Mutations in an antibody Fv directed at a Chlorobiaceae RsbRD N-terminal domain protein

The surface covered by the starting antibody comprised a short Ala-Ser-Pro-Gly-Ala loop and the neighbouring helices, which carry a mixture of acidic and basic side chains. It belongs to an RsbT co-antagonist protein RsbRD N-terminal domain-containing protein from Chlorobiaceae, possibly represented here by a single domain.

Target sequence: MSKTWERVIQENRKDILQRWHERGLGLFAEKMSAGTPVGEALADGMGMILDGFGDGGETCREGVNRLARILAVHPFRPSRSMSLFRELQTILFESASPGADRELCRERIEQITFDAFDSFMEHRELIYKLKVEESRSQMHMLLRRAGT

Starting Fv: VH: EVQLQESGPSLVKPSQTLSLTCSVTGDSFKRKHPSWIRKFPGNKLEYMGYISYSGSANYHPSLKSRISITRDTSKNQHYLQLSSVTTEDTATYYCANNNLTYWGEGTLVTVSA VL: DIVLTQSPATLSVTPGDSVSLSCRASQSVKYDLHWYQQKSHESPRLLIKYASELHSGIPSRFSGSGSGTDFTLSINSVETEDFGMYFCQQMKTANVTFGGGTKLEIK

Modelled complex:
Amino acid sequence: MSKTWERVIQENRKDILQRWHERGLGLFAEKMSAGTPVGEALADGMGMILDGFGDGGETCREGVNRLARILAVHPFRPSRSMSLFRELQTILFESASPGADRELCRERIEQITFDAFDSFMEHRELIYKLKVEESRSQMHMLLRRAGT
Amino acid sequence: EVQLQESGPSLVKPSQTLSLTCSVTGDSFKRKHPSWIRKFPGNKLEYMGYISYSGSANYHPSLKSRISITRDTSKNQHYLQLSSVTTEDTATYYCANNNLTYWGEGTLVTVSA
Amino acid sequence: DIVLTQSPATLSVTPGDSVSLSCRASQSVKYDLHWYQQKSHESPRLLIKYASELHSGIPSRFSGSGSGTDFTLSINSVETEDFGMYFCQQMKTANVTFGGGTKLEIK
């Protein structure tokens, strides 16, 4: 990954994180405060993604997984959840000077978005398995009542 | 969002220094890295340069011997100085943010004896 | 410097026509090509960013396409408010450049 984007993030980290965090909090129907457990978890995961943006290593992947988990447990459409990563691209482009390799950033964001989608679906699949298990248990209870 | 406004003299004599101020208001994130652009008679646009977040300036090569872009972050103002002007520097001068999404109204500067 | 060549220099059309404006770069700018509109006595207005991305608040009759060296701005069903100058602009390099412009005028 280009050192240019690592420098853009390092020079603007507080502002980038604050802006991106605000967009993440905005996904919630009621105003979600930055100081809530969910708000702090979003900021932590976003920080990990920013810190690992250039190399796509374990730090970035863990941040992506944390965000995907938070997004998956809430009743957001998948497309709305994934749009959060496009908003990071917008914020990064607004932070960069002319001559920054914007195509490289776009490619990195695309990869992060695909990784987020995979992780999001893994978490949603687990949630659905638990709901199916609960529904099967309720059907057992209903069938016992009807037999009685 | 962001609002930018240029100010300074509309008439400058040849060999003098053209000095303009860009005042920026609105979203603090989007106010940081202004650029200067000028439009010549005949609708030719020329990017003049920008100042980076770190305070380093980058200038168009044809101007680098006579241009200075500086800032005062406490006043949210950015400054253009162009020395040794000629009639060929007559143009409308704009300031804009770093990705050229937000533009000032522009100010016509005429260089004439 | 990357030279951006716009054609045609002037395009005369009747409202309701669909038009395409061309911008060619002297070397690849990948997708870092942007389109602006400027009407008389106004500042440039961003229409399309990164070759094909419509800027917020811009009508959907505007669209952009292309990559590398050949780019097109399309206006589907021109409206009277669309007449004016159109510029392409690249910032692939720190030496940002603009095209010479295309004037869109009423026939």

Nothing was measured in the laboratory: all structures were predicted, and each effect was judged by computation. Numbering is sequential along each chain and follows no antibody scheme. Antibody residues are marked heavy or light, and each round modified the baseline, the best design up to that point.

In the starting model, heavy Asp27 and Lys32 formed salt bridges with target Arg19 and Asp15, respectively. Heavy Tyr50 and light Val96 lay against target Pro98, light Met91 shared a backbone hydrogen bond with target Gly99, and light Tyr50 met target Phe93 and Arg102.

1. Heavy Phe29Leu with light Lys92Tyr was predicted to impair binding. In CDR-H1, the phenylalanine had rested against target Asp15 and Ile91, whereas leucine found no stable partner, and heavy Lys32 now lay near the like charge of target Arg19. Light position 92 only grazed target Gly99 with either side chain. Lost aromatic packing was the likelier cause, although this round did not separate the mutations.

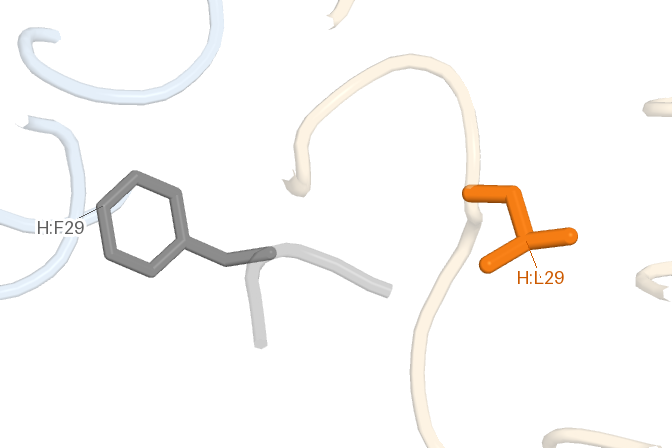
Heavy Phe29Leu, with the earlier binder superposed on the new pose and no target residue near enough to draw; close-ups show old side chains in gray, new ones in orange and target residues in blue. Each close-up shows one of several predicted models, with close polar atoms joined by dashes; a bond that most other predictions lack is treated as absent in the text.

2. Heavy His33Glu with light Ala94Tyr ranked lower than the baseline. The histidine had lightly touched target Asn12 and Ser95, and the alanine target Pro98 and Gly99. The variant could not be placed reliably, so its contacts offered no explanation.

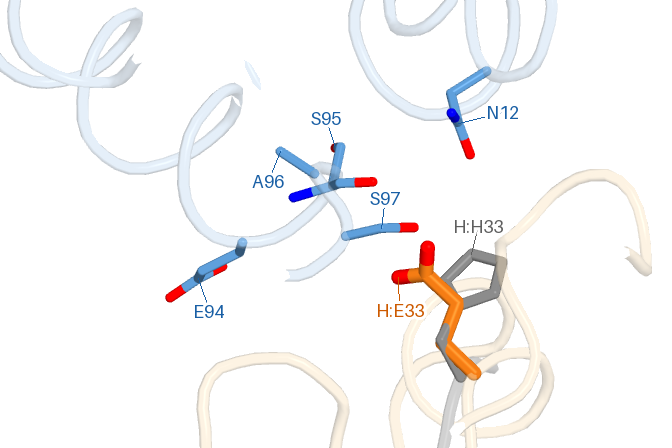
Heavy His33Glu, superposed on the earlier pose, with target Asn12 and Glu94 to Ser97.

3. Light Tyr31Arg/Ala94Pro was predicted to improve binding and became the baseline. In CDR-L1, tyrosine packing against target Glu103 gave way to an arginine salt bridge, despite the nearby positive charge of target Arg106. In CDR-L3, proline settled against target Gly99, which alanine had scarcely reached. Charge pairing and a closer fit to the loop could each have contributed.

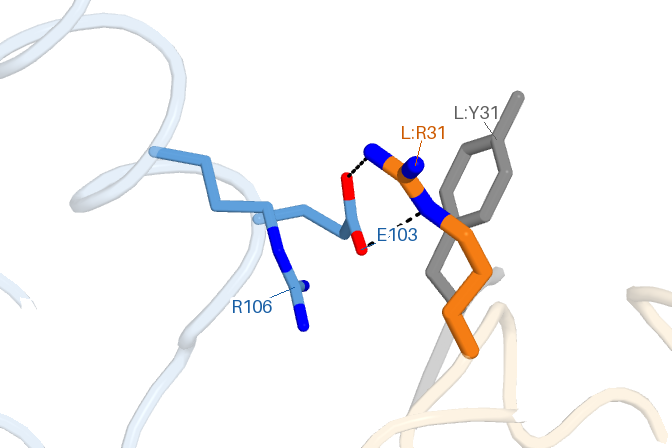
Light Tyr31Arg with target Glu103 and Arg106.

4. Heavy Ser52Asp ranked higher and was carried forward. This CDR-H2 serine had only brushed target Ser97, while aspartate formed a salt bridge with target Lys3. A further bridge appeared between heavy Arg31 and target Asp15. The gain belonged to this one mutation, probably because it supplied a countercharge for the lysine.

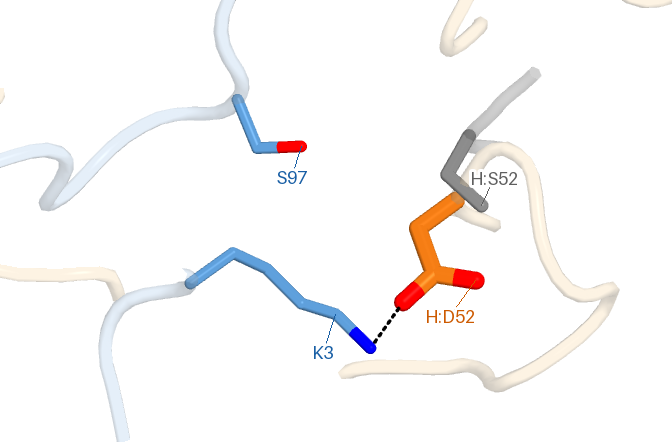
Heavy Ser52Asp with target Lys3 and Ser97.

5. Light Arg31Tyr/Pro94Gly was predicted to be deleterious. The restored tyrosine hardly reached target Glu103, and glycine gave up the proline's packing on target Gly99. The pose shifted, breaking the salt bridge from light Asp32 and the hydrogen bond from light Tyr50 to target Arg102, as well as the bridge from heavy Arg31 to target Asp15. Contacts gained by heavy Asp27 and Phe29 apparently did not compensate. The arginine and proline may together have steadied the light chain on the target.

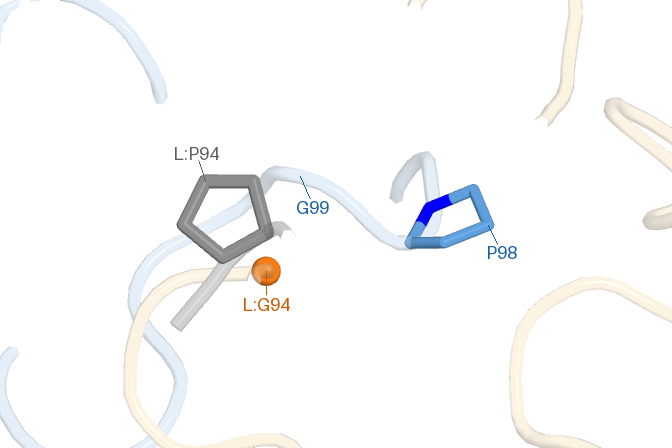
Light Pro94Gly with target Pro98 and Gly99, the earlier binder superposed on the new pose.

6. Combining heavy Asn99Gln with light Tyr50Phe lowered the ranking. Glutamine hydrogen-bonded to target Arg102 and the backbone of target Phe93, where asparagine had made little contact. Phenylalanine kept the packing on both residues but, lacking a hydroxyl, lost the tyrosine's hydrogen bond to the arginine. Light Arg31 also lost its bridge to target Glu103, and these polar losses may have outweighed the gains.

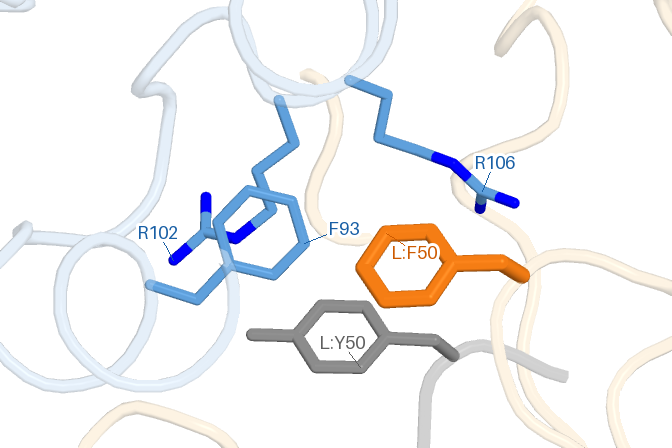
Light Tyr50Phe with target Phe93, Arg102 and Arg106.

7. Heavy Tyr53Ser/Asn98Ile was predicted to improve binding greatly, and both mutations entered the baseline. The small serine hydrogen-bonded to target Glu11 and Asn12, whereas tyrosine had only skimmed the glutamate. In CDR-H3, hydrogen bonds from asparagine to the backbone of target Glu94 and Ala96 were exchanged for isoleucine packing on target Ser97 and Pro98. A nonpolar side chain plausibly suited the proline ring, although neither mutation was tested alone. Heavy Phe29 also gained packing on target Asp15 and Ser95, while heavy Arg31 lost its salt bridge.

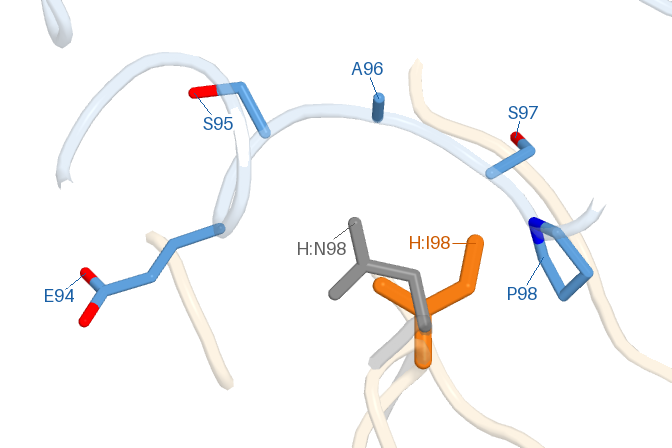
Heavy Asn98Ile with the target segment from Glu94 to Pro98.

8. Heavy Ser54Tyr with light Thr93Phe ranked far lower. The serine had hydrogen-bonded to target Lys3, and the threonine had sat at the edge of target Pro98 and Gly99. No dependable pose was obtained, so crowding by the two rings remained only a conjecture.

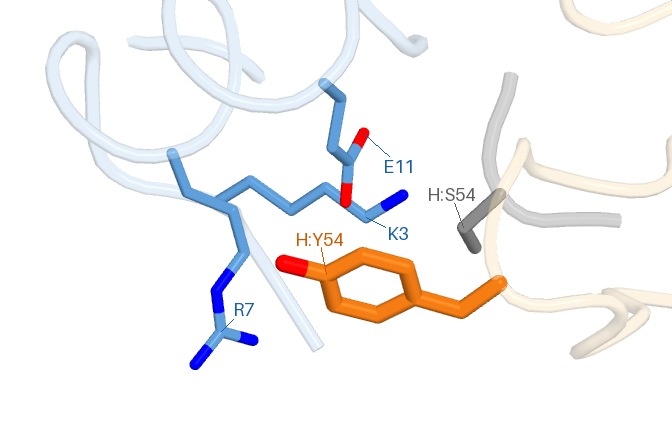
Heavy Ser54Tyr with target Lys3, Arg7 and Glu11.

9. Light Lys92Tyr alone was predicted to be neutral and was not retained. Both side chains made only glancing contact with target Gly99. This tolerance suggested that heavy Phe29Leu had caused the decline in round 1, albeit on a different baseline.

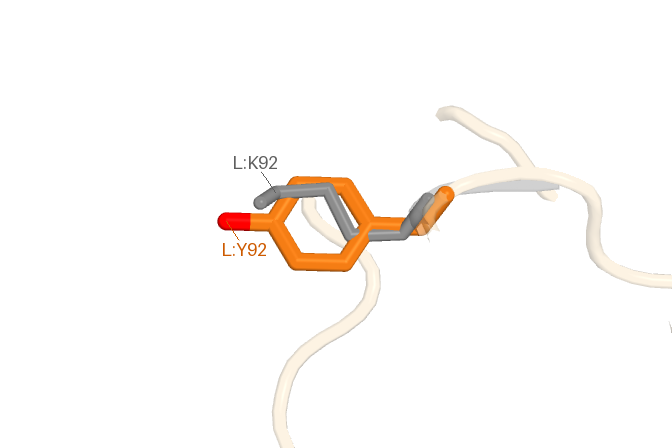
Light Lys92Tyr, with no target residue near enough to draw.

10. Heavy Phe29Tyr with light Tyr50Ser was predicted to impair binding. The phenylalanine had lain across target Asp15, Arg19 and Ser95, of which tyrosine kept only the arginine. In CDR-L2, serine hydrogen-bonded to target Arg106 but surrendered the ring's packing on target Phe93 and Arg102 and the hydrogen bond to the latter. Reduced aromatic contact at either site could have been responsible.

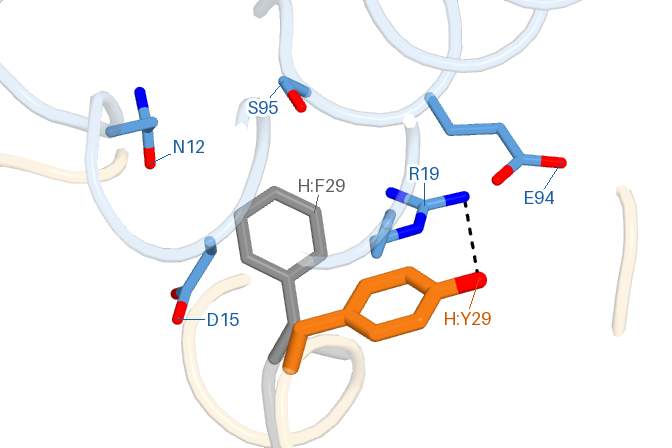
Heavy Phe29Tyr with target Asn12, Asp15, Arg19, Glu94 and Ser95.

11. The variant carrying heavy Tyr50Arg and light Arg31Ile ranked lower. The new arginine kept the tyrosine's contact with target Pro98 but not Ser97, and isoleucine touched target Glu103 without being able to pair with its charge. Heavy Asp52 also lost its bridge to target Lys3. A new bridge from light Lys30 to target Asp101 seemed insufficient to offset these losses.

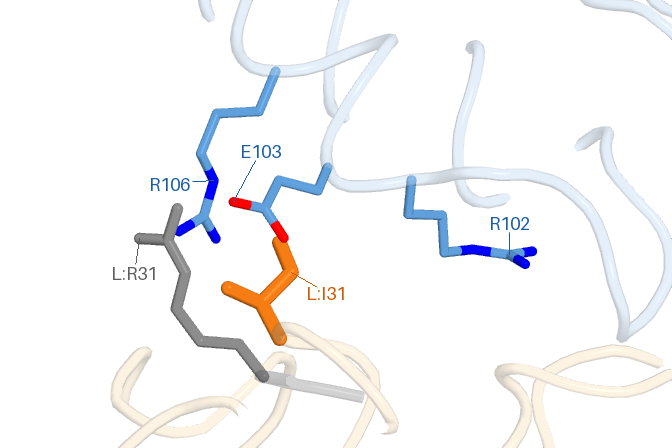
Light Arg31Ile with target Arg102, Glu103 and Arg106.

12. Light Lys30Asn left the ranking essentially unchanged, and the baseline stood. Asparagine lay against target Glu103 as lysine had, and light Asp32 added packing on target Arg102. The lysine had formed no salt bridge, which may explain why its charge was dispensable.

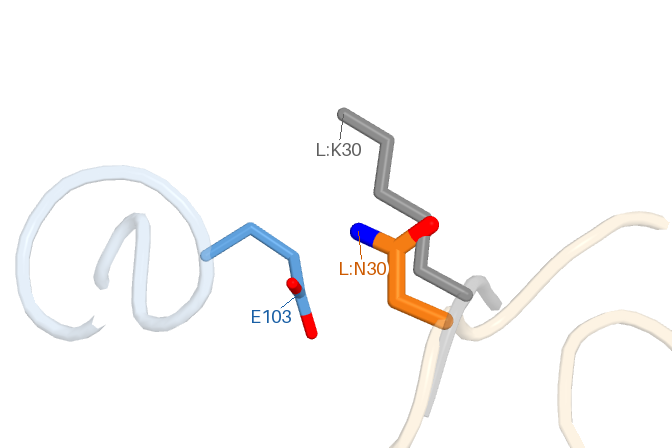
Light Lys30Asn with target Glu103.

13. Heavy Asp52Arg/Asn99Tyr was predicted to be deleterious. Charge reversal removed the bridge to target Lys3 and left arginine just skimming target Ser97. Tyrosine added packing on target Phe93, Glu94 and Arg102, but heavy Ser53 lost its hydrogen bond to target Asn12. The outcome agreed with the preference for an acid inferred in round 4, though the tyrosine may also have carried a cost.

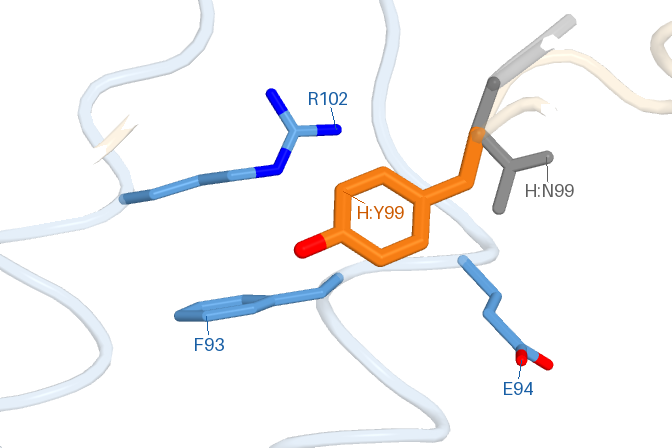
Heavy Asn99Tyr with target Phe93, Glu94 and Arg102.

14. For heavy Pro34Trp with light Met91Asp, the predicted effect was neutral, and neither was kept. Heavy position 34 had no persistent target contact before or after. Aspartate preserved the methionine's contacts with target Pro98 and Gly99 and added a salt bridge and a backbone hydrogen bond to target Arg102. Meanwhile, heavy Phe29 traded target Asp15 and Ser95 for Gln18 and Glu22. The contacts did not show why the extra bonds brought no net gain.

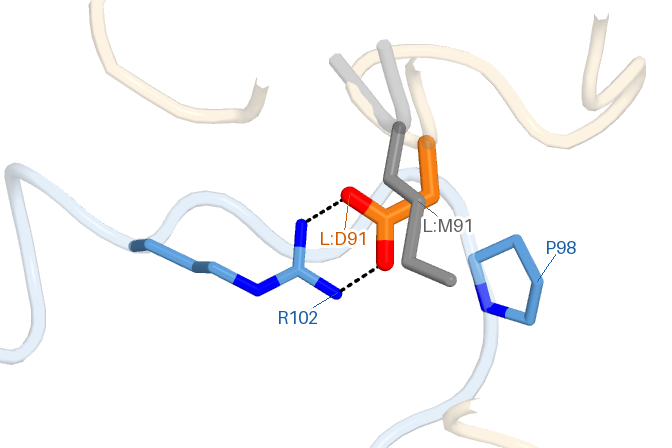
Light Met91Asp with target Pro98 and Arg102.

15. Heavy Phe29Leu with light Thr93Tyr ranked lower. Leucine lost all the ring's packing on target Asp15, Arg19 and Ser95, while light position 93 stayed marginal to target Pro98 and Gly99. As in round 1, the missing phenylalanine was the more plausible cause.

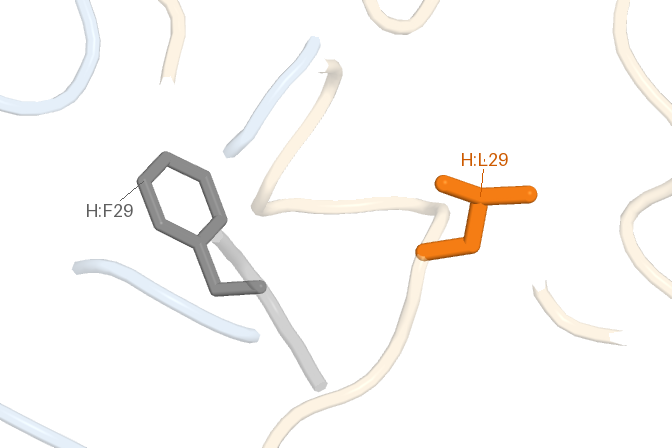
Heavy Phe29Leu, with the earlier binder superposed on the new pose and no target residue near enough to draw.

16. Light Pro94Leu/Val96Glu was predicted to impair binding severely. Proline and valine had fitted against target Gly99 and Pro98, respectively. The variant had no trustworthy pose, but a carboxylate beside the target's proline ring and the loss of a rigid CDR-L3 residue were both possible liabilities.

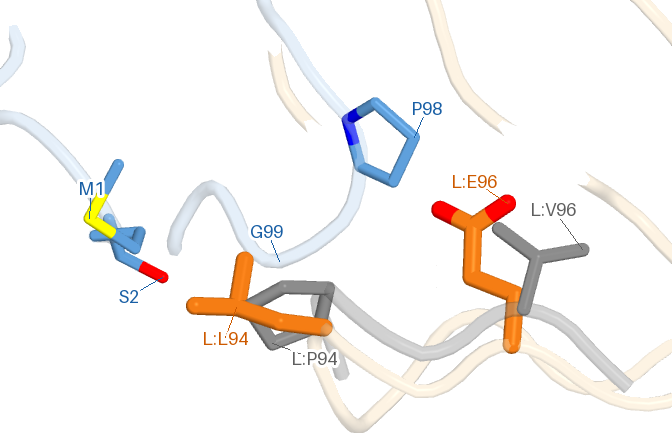
Light Pro94Leu/Val96Glu, superposed on the earlier pose, with target Met1, Ser2, Pro98 and Gly99.

17. Heavy Asn99Val with light Glu53Tyr ranked far lower. Both positions had been peripheral; valine now rested on target Glu94 and tyrosine hydrogen-bonded to target Arg86. Elsewhere, heavy Ser53 lost its bond to target Asn12 and light Arg31 its packing on target Arg106. These modest changes did not account for so large a decline.

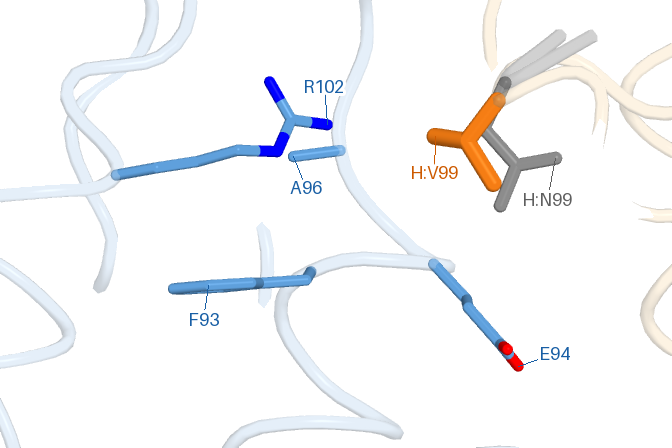
Heavy Asn99Val with target Phe93, Glu94, Ala96 and Arg102.

The best design overall was that of round 7, carrying heavy Ser52Asp/Tyr53Ser/Asn98Ile and light Tyr31Arg/Ala94Pro. It ranked far higher than the starting Fv, and its interface was predicted with confidence.

Final Fv: VH: EVQLQESGPSLVKPSQTLSLTCSVTGDSFKRKHPSWIRKFPGNKLEYMGYIDSSGSANYHPSLKSRISITRDTSKNQHYLQLSSVTTEDTATYYCANINLTYWGEGTLVTVSA VL: DIVLTQSPATLSVTPGDSVSLSCRASQSVKRDLHWYQQKSHESPRLLIKYASELHSGIPSRFSGSGSGTDFTLSINSVETEDFGMYFCQQMKTPNVTFGGGTKLEIK

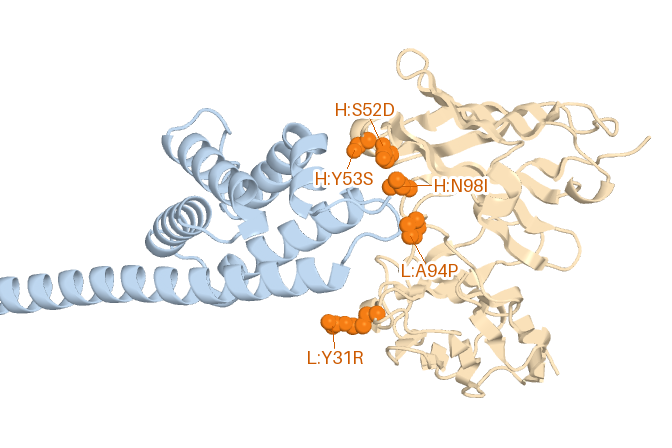
The final complex, with the target in pale blue, the antibody in pale orange and side chains that differ from the start as orange spheres.

Taken together, the predictions favored a binder that surrounded the target's Ser97 to Gly99 segment with largely nonpolar side chains: heavy Tyr50 and Ile98 and light Pro94 and Val96. Light position 91 supplied a backbone hydrogen bond as either methionine or aspartate. Around this core, they favored complementary charges, with heavy Asp52 facing target Lys3, heavy Lys32 facing target Asp15, light Arg31 facing target Glu103 and light Asp32 facing target Arg102. Small hydroxyl side chains at heavy 53 and 54 suited target Glu11, Asn12 and Lys3, while phenylalanine at heavy 29 and tyrosine at light 50 covered the flanking helices.

Changes to avoid, all inferred from paired mutations, included leucine at heavy 29, a positive charge at heavy 50 or 52, bulk at heavy 54, an acid at light 96, and replacement of light Arg31, Tyr50 or Pro94. Light 30 and 92 each tolerated the one substitution tried. Extra contacts alone did not ensure better predicted binding: every replacement of heavy Asn99 touched more of the target, yet each variant carrying one ranked lower.